Antibody design against a YqcC-like protein

The target is a YqcC-like domain-containing protein from Gammaproteobacteria: MEKVEYQIADLLLAIETEMRRLALWGEQPPEPERLESLVPFCHDTLEFHQWLQWVFLPQMKRLLENGQTLPTECDIYPLAEYSFNQQPTDAAQLLTLILNFDRLISRNN

The starting antibody Fv, numbered sequentially along each chain, is: VH: EVQLQQSGPELVKPGASVKMSCKASGYTSIFYYMHWVKQKPGQGLEWIGYIDPDNGKTKYNEKFKGKATLTSDKSSSTAYMELSSLASEDSAVYYCARADVGAFLDYWGQGTLVTVSA VL: NIMMTQSPSSLAVSAGEKVTMSCKSSQSVFLSPNNLNLLAWYQQKPGQSPKLLIYWASKRYSGVPDRFTGSGSGTDFTLTISSVQAEDLAVYYCHQQTAPQTFGGGTKLEIK

Structure prediction before any mutation:
């Protein structure tokens, strides 16, 4: 595993840890039908933090574990910022972690 | 930079099939879907469907089920669309376009012109 | 399917004038789980592929000039160009992603 892959893995763990601290981490997966939405990225069936927990983070972890090519561009921060600004939860630290993740992935182009 | 390079124009006869390609570069496609959009000359845009190139799952506009088949080759970062049973109404420019996580079509290919001619 | 109706179908204005065009959906494109209007605006210049201008009804895509403003919610949306320039000659399309995706029929903008 290359040095950048360790940094990415650390950020994924930090994102999960912060989501748990904010009570944004569910213990039960969504019904499979909600993951198969006709609307891209499940905007009609999942809140952003559910998409992050059940779609985004598992796919990134799978790439790292399988030694697959990592994304060369990532820009999830605008959606995260918009979504969390609609909620009373103080997600400033989580948003910082997500921004750092976007920058780390995009810098490796 | 992100680029979507589509295959060249096709001149085909009624009843035939055509398969066109969209090669992606400058990004890895894990959280980006590839959409396909039809535009008849001088007319508007019509959504065909999308494919998740990571796992091959597709969603289709009902109007294009049976007409269009979307596939992808992850190793070459290439998405494909095959159009079957071509007729004159299928003459159009066909675009591939990348969907950002926010569900926007932020990068478009240059288009593939398909002309169905007897 | 959600039908997207754009008006006017075409218009012509002089450079420097303000332009407003409408997009109406047959059903709401507002999604409660994320409080998003899943509506975008695209610009297609002659001989070119479409380009993203506005997403979530009102957010400018990176690099889009400030003269482009999107507004509206639910079923009624507007694209405004505050001071039209010659390079704004194009067809403008709205696009929804709350159901099987659909585009509006387009508004063609010409510069006198």

All structures and outcomes here come from a prediction model rather than measurement, so real binding may differ.

1. What does VH A103G do to the starting design? Predicted binding is far weaker. In CDR-H3, A103 only grazes target P40, F41 and H43, yet with glycine the model cannot place the antibody reliably. The lost methyl group may fill a small space or restrain the loop, which glycine leaves more flexible. The starting design remains the parent sequence, on which the next swaps are made.

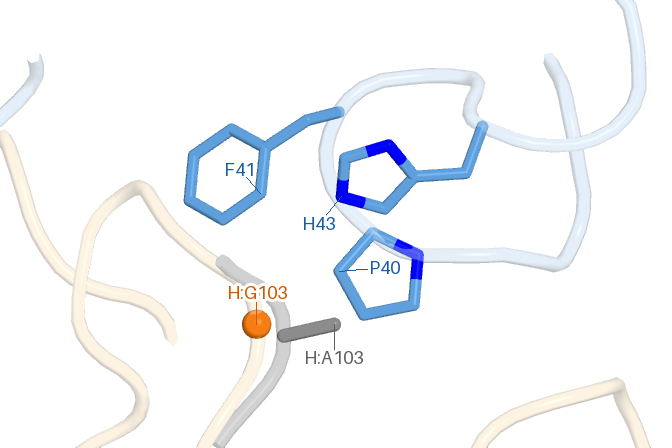
VH A103G beside target P40, F41 and H43, with the old side chain gray, the new one orange and target residues blue. Dashes in these pictures mark polar contacts in a single prediction; the description keeps to bonds found in a majority of the models.

2. How does VH Y33Q + VL P33V + VL N34S fare? It outperforms the parent sequence in silico and replaces it. In CDR-H1, glutamine rests against target P40 and F41 as tyrosine did. In CDR-L1, proline met only target E47, while valine lies along D44, T45, L46 and E47. Serine keeps asparagine's hydrogen bond to the target H43 backbone and packs against that residue, but gives up the links to L46, E47 and F48. Nearby, VL N35 gains a hydrogen bond to target Q86. Broader coverage of the target loop may explain the gain, though no single swap can be credited.

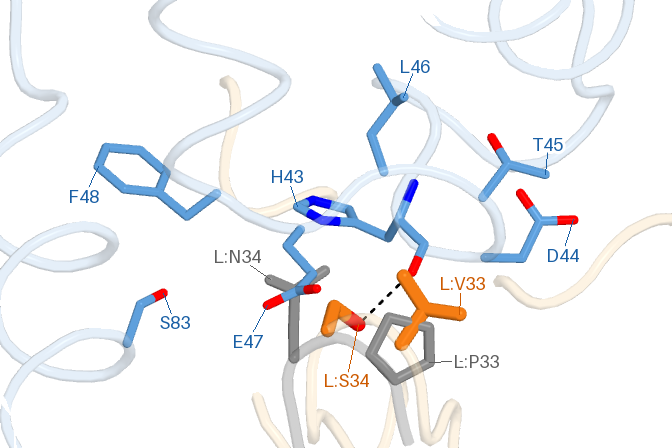
VL P33V + N34S along the target stretch from H43 to F48.

3. What follows from VL S34T? Predicted affinity holds about level, and the parent sequence keeps serine. Threonine packs against target H43 and hydrogen bonds to its backbone just as serine does. Either small hydroxyl side chain appears to serve.

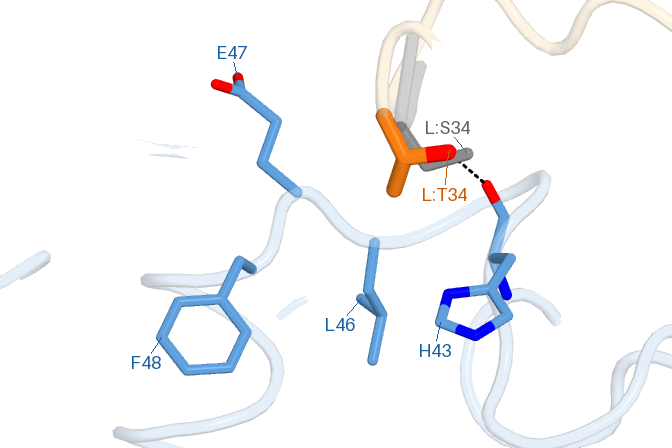
VL S34T with target H43, L46, E47 and F48.

4. How does VH Y32N compare? Predicted binding is much the same, so tyrosine stays. Its ring brushes target F41, E73, C74 and D75, whereas the shorter asparagine makes no lasting contact. Nearby, VH T28 trades packing on target P71 for backbone hydrogen bonds with T72 and E73. The ring seems dispensable, or its loss is offset.

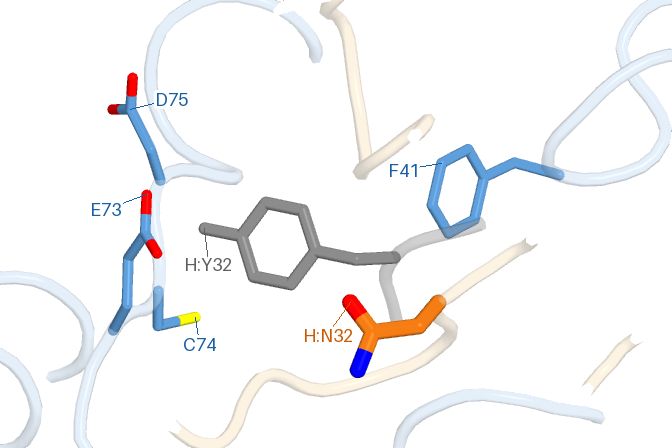
VH Y32N near target F41, E73, C74 and D75.

5. Does VL F30Y change anything? It is expected neither to help nor to hurt, and is not kept. Although this position is in CDR-L1, neither ring stays in contact with the target, so the added hydroxyl has no evident partner there.

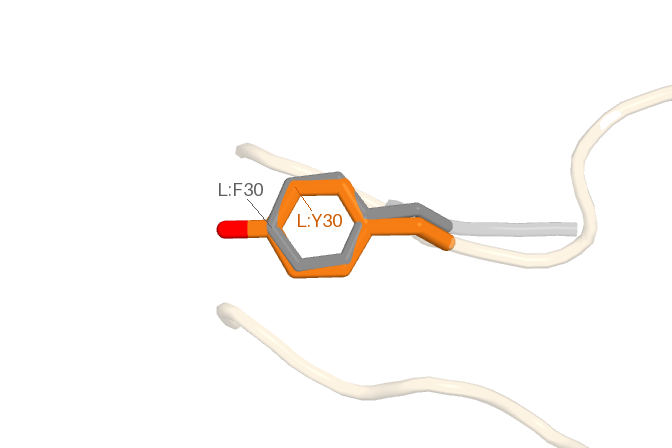
VL F30Y, with no target residue close enough to draw.

6. What happens with VH Q33W? This design is a far poorer predicted binder and is dropped. Glutamine sits against target P40 and F41, but tryptophan yields no trustworthy docked structure. Since tyrosine also fitted here, the likely trouble is the width of tryptophan's fused rings rather than aromatic character itself.

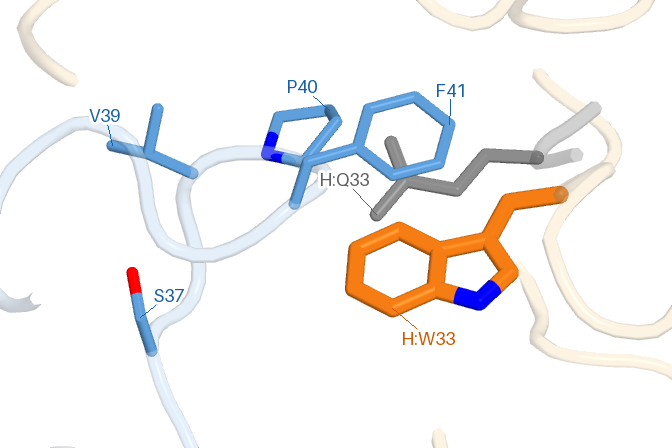
VH Q33W with target S37, V39, P40 and F41.

7. What is the effect of VL Q97M? Predicted affinity rises, and the swap joins the parent sequence. At this CDR-L3 position, glutamine has only slight contact with target V39 and P40, while methionine settles against P40. A flexible, nonpolar side chain plausibly suits the proline ring better than an amide does. Elsewhere, VH D54 gains a salt bridge with target R62, and VH F31 exchanges target W51 for C74, so the benefit may be partly indirect.

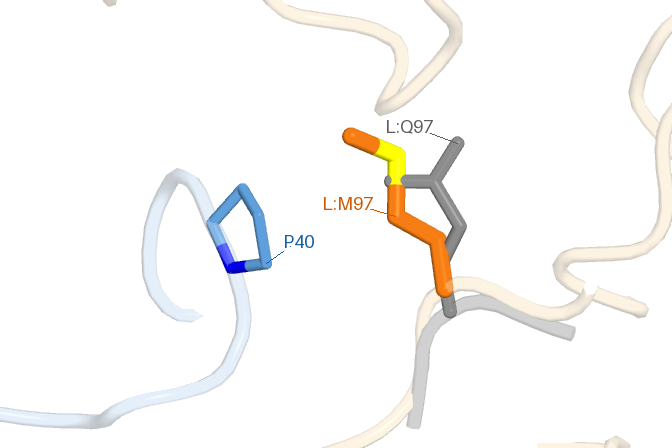
VL Q97M next to target P40.

8. Does VH L105I matter? Predicted binding hardly moves, and leucine is retained. Neither isomer engages the target from this part of CDR-H3. A hydrogen bond appears between VH Y32 and target E73, without a clear benefit.

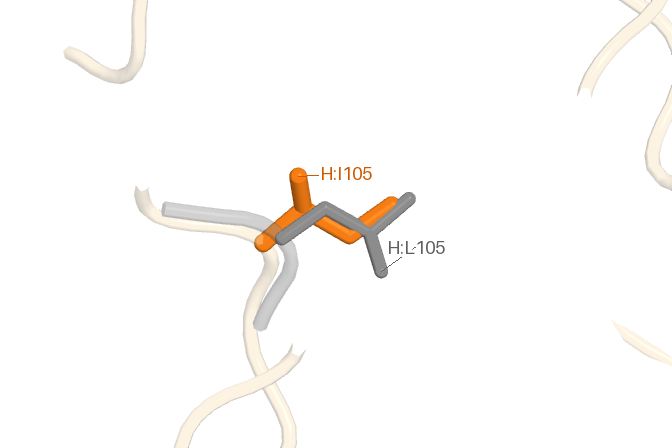
VH L105I, with no target residue within drawing range.

9. How does VH G102D perform? It underperforms in silico and is set aside. Glycine at this CDR-H3 position just touches target H43, while aspartate brings a negative charge close to target D75. Repulsion is the likely cost, particularly with VH D100 already near that same residue.

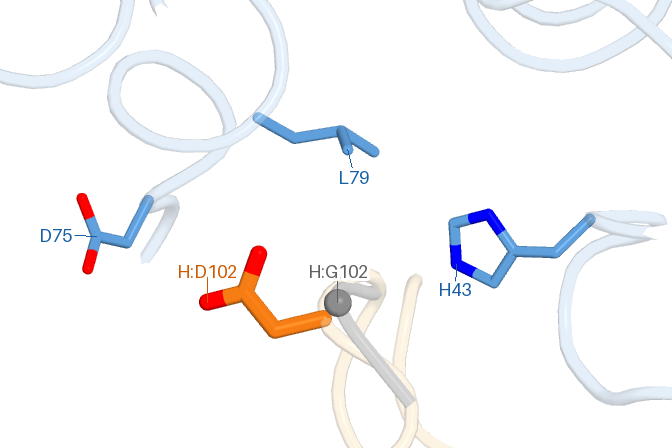
VH G102D with target H43, D75 and L79.

10. What about VH A103D? Predicted affinity falls sharply, so alanine stays. Aspartate presses against target P40 and H43, where alanine had only a light touch on F41 and H43. Meanwhile, VL M97 loses target P40, VH F31 loses C74, and the salt bridge from VH D54 to R62 disappears. A larger, charged group probably disturbs a tight site. Taken with glycine, this suggests that alanine is about the size the site allows.

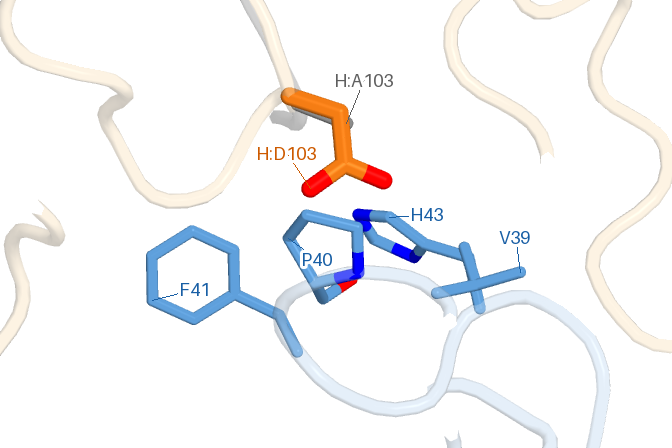
VH A103D among target V39, P40, F41 and H43.

11. What comes of VH Y32K? Predicted binding is stronger, and this design becomes the parent sequence. Lysine only skims target F41 and E73, losing tyrosine's faint contacts with C74 and D75. Its CDR-H1 neighbors, however, close in on target E73: VH T28 and I30 gain backbone-to-backbone hydrogen bonds, and VH S29 also hydrogen bonds to it. VH I30 leaves target L63, and the bridge from VH D54 to R62 is lost. Because neutral asparagine brought no gain, positive charge near this acidic patch may be what counts, although lysine forms no salt bridge.

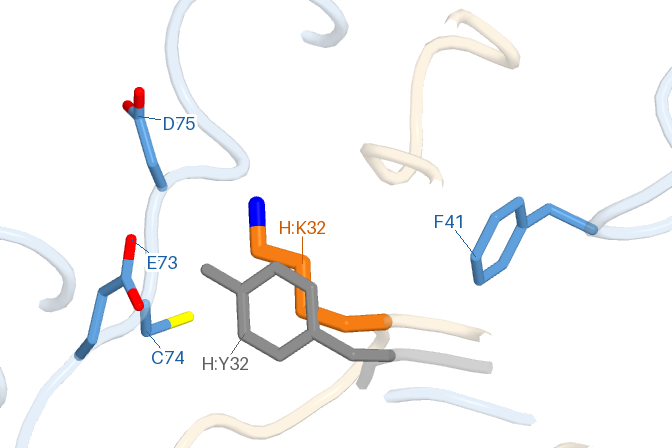
VH Y32K near target F41, E73, C74 and D75.

12. How does VH D100I turn out? It is expected to hurt badly and is not adopted. Aspartate sits close to the like-charged target D75, yet with isoleucine the model finds no convincing binding arrangement. The target contacts do not explain this. Aspartate may support the shape of CDR-H3, or a hydrophobic group may suit these polar surroundings poorly.

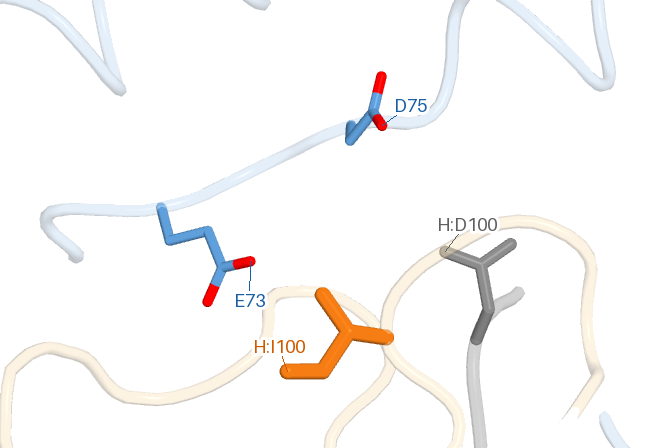
VH D100I near target E73 and D75, with the variant laid onto the earlier design's pose.

13. What does VH S29L do? Predicted binding is weaker, so serine remains. Its hydrogen bond to target E73 disappears, and leucine finds no stable contact instead. The backbone pairing of VH T28 and I30 with target T72 and E73 also goes. New packing of VH I30 on target L63 and VL W56 on P78 apparently cannot compensate. Serine seems to help hold CDR-H1 against the target loop.

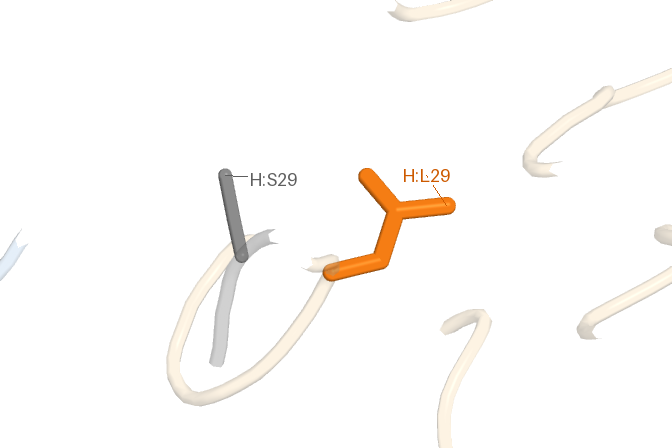
VH S29L, with the old binder laid onto the new pose and no target residue close enough to draw.

14. Where does VH R98G lead? The design is a poorer predicted binder and is discarded. Arginine, at the base of CDR-H3, forms a salt bridge with target E73 that glycine cannot replace. Hydrogen bonds from VH S29 to target E73 and from VH Y50 to the L38 backbone vanish too, although VH A99 now packs on target F41. The result again suggests that this acidic patch favors a positive partner.

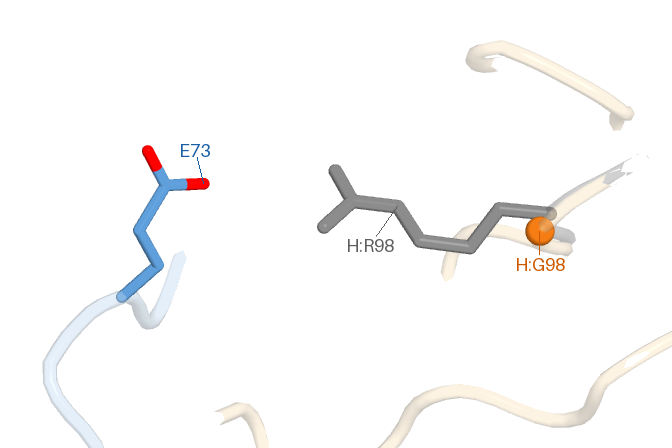
VH R98G and target E73.

15. How does VH D54N + VH V101I + VL L38P compare? Predicted affinity falls, and none of the swaps is kept. In CDR-H2, asparagine loses aspartate's hydrogen bond to target Q59. Isoleucine preserves valine's packing on target F41, W51, I76 and L79 and its backbone hydrogen bond to H43. Proline loses leucine's slight contact with target V39 and H43, while VL N35 shifts its backbone hydrogen bond from target Y82 to Q86. The missing Q59 bond or a distorted CDR-L1 could be responsible, but the swaps cannot be judged separately.

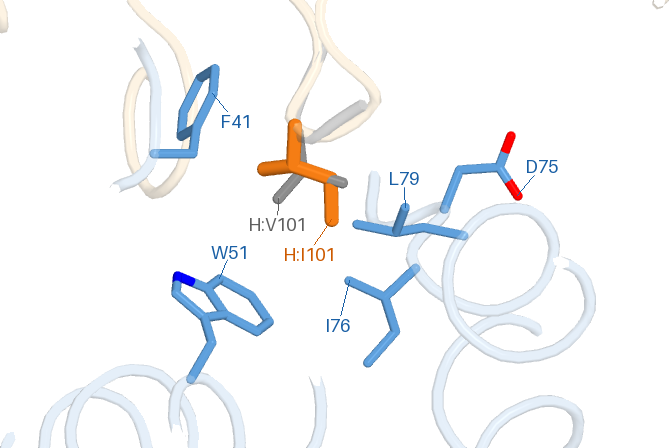
VH V101I among target F41, W51, D75, I76 and L79.

16. What does VH L105I do now that VH K32 is present? Predicted binding is again essentially unchanged, and leucine stays. Both side chains remain clear of the target, and the position appears to accept either branched shape.

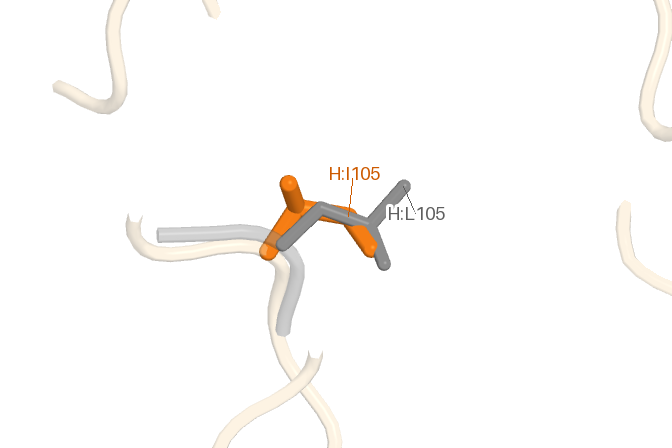
VH L105I in the VH K32 background, with no target residue near enough to show.

The best design overall comes from step 11 and carries VH Y32K + VH Y33Q + VL P33V + VL N34S + VL Q97M. It is a far better predicted binder than the starting design, with a confidently modelled interface.

Its sequence is: VH: EVQLQQSGPELVKPGASVKMSCKASGYTSIFKQMHWVKQKPGQGLEWIGYIDPDNGKTKYNEKFKGKATLTSDKSSSTAYMELSSLASEDSAVYYCARADVGAFLDYWGQGTLVTVSA VL: NIMMTQSPSSLAVSAGEKVTMSCKSSQSVFLSVSNLNLLAWYQQKPGQSPKLLIYWASKRYSGVPDRFTGSGSGTDFTLTISSVQAEDLAVYYCHQMTAPQTFGGGTKLEIK

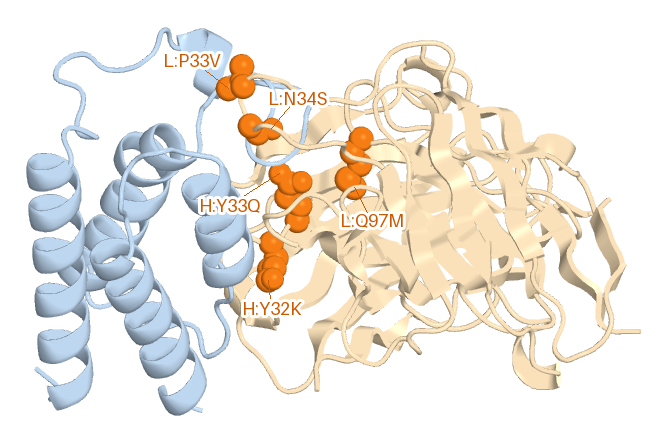
The whole final complex, with the target pale blue, the binder pale orange and side chains that differ from the start as orange spheres.

What does this target want from a binder? The predictions favor hydrophobic side chains against its nonpolar surface, with VH F31 on target W51, F56 and M60, and VH V101 on F41, W51, I76 and L79. VL L36 and W56 cover target Y82. Around target P40, they favor glutamine at VH 33, alanine at VH 103 and methionine at VL 97, although that last contact is not steady in the final model. Along target H43 to E47, VL V33 and a small hydroxyl residue at VL 34 work well in combination with VH Q33.

At the acidic patch of target E73 and D75, the predictions favor positive charge at VH 32 and 98, serine at VH 29, and backbone pairing through VH T28 and I30. They argue against aspartate at VH 102, glycine or aspartate at VH 103, and tryptophan at VH 33. VH D100 is best left in place despite the like charge beside it, while conservative swaps at VL 30 and VH 105, away from the target, are expected to offer little.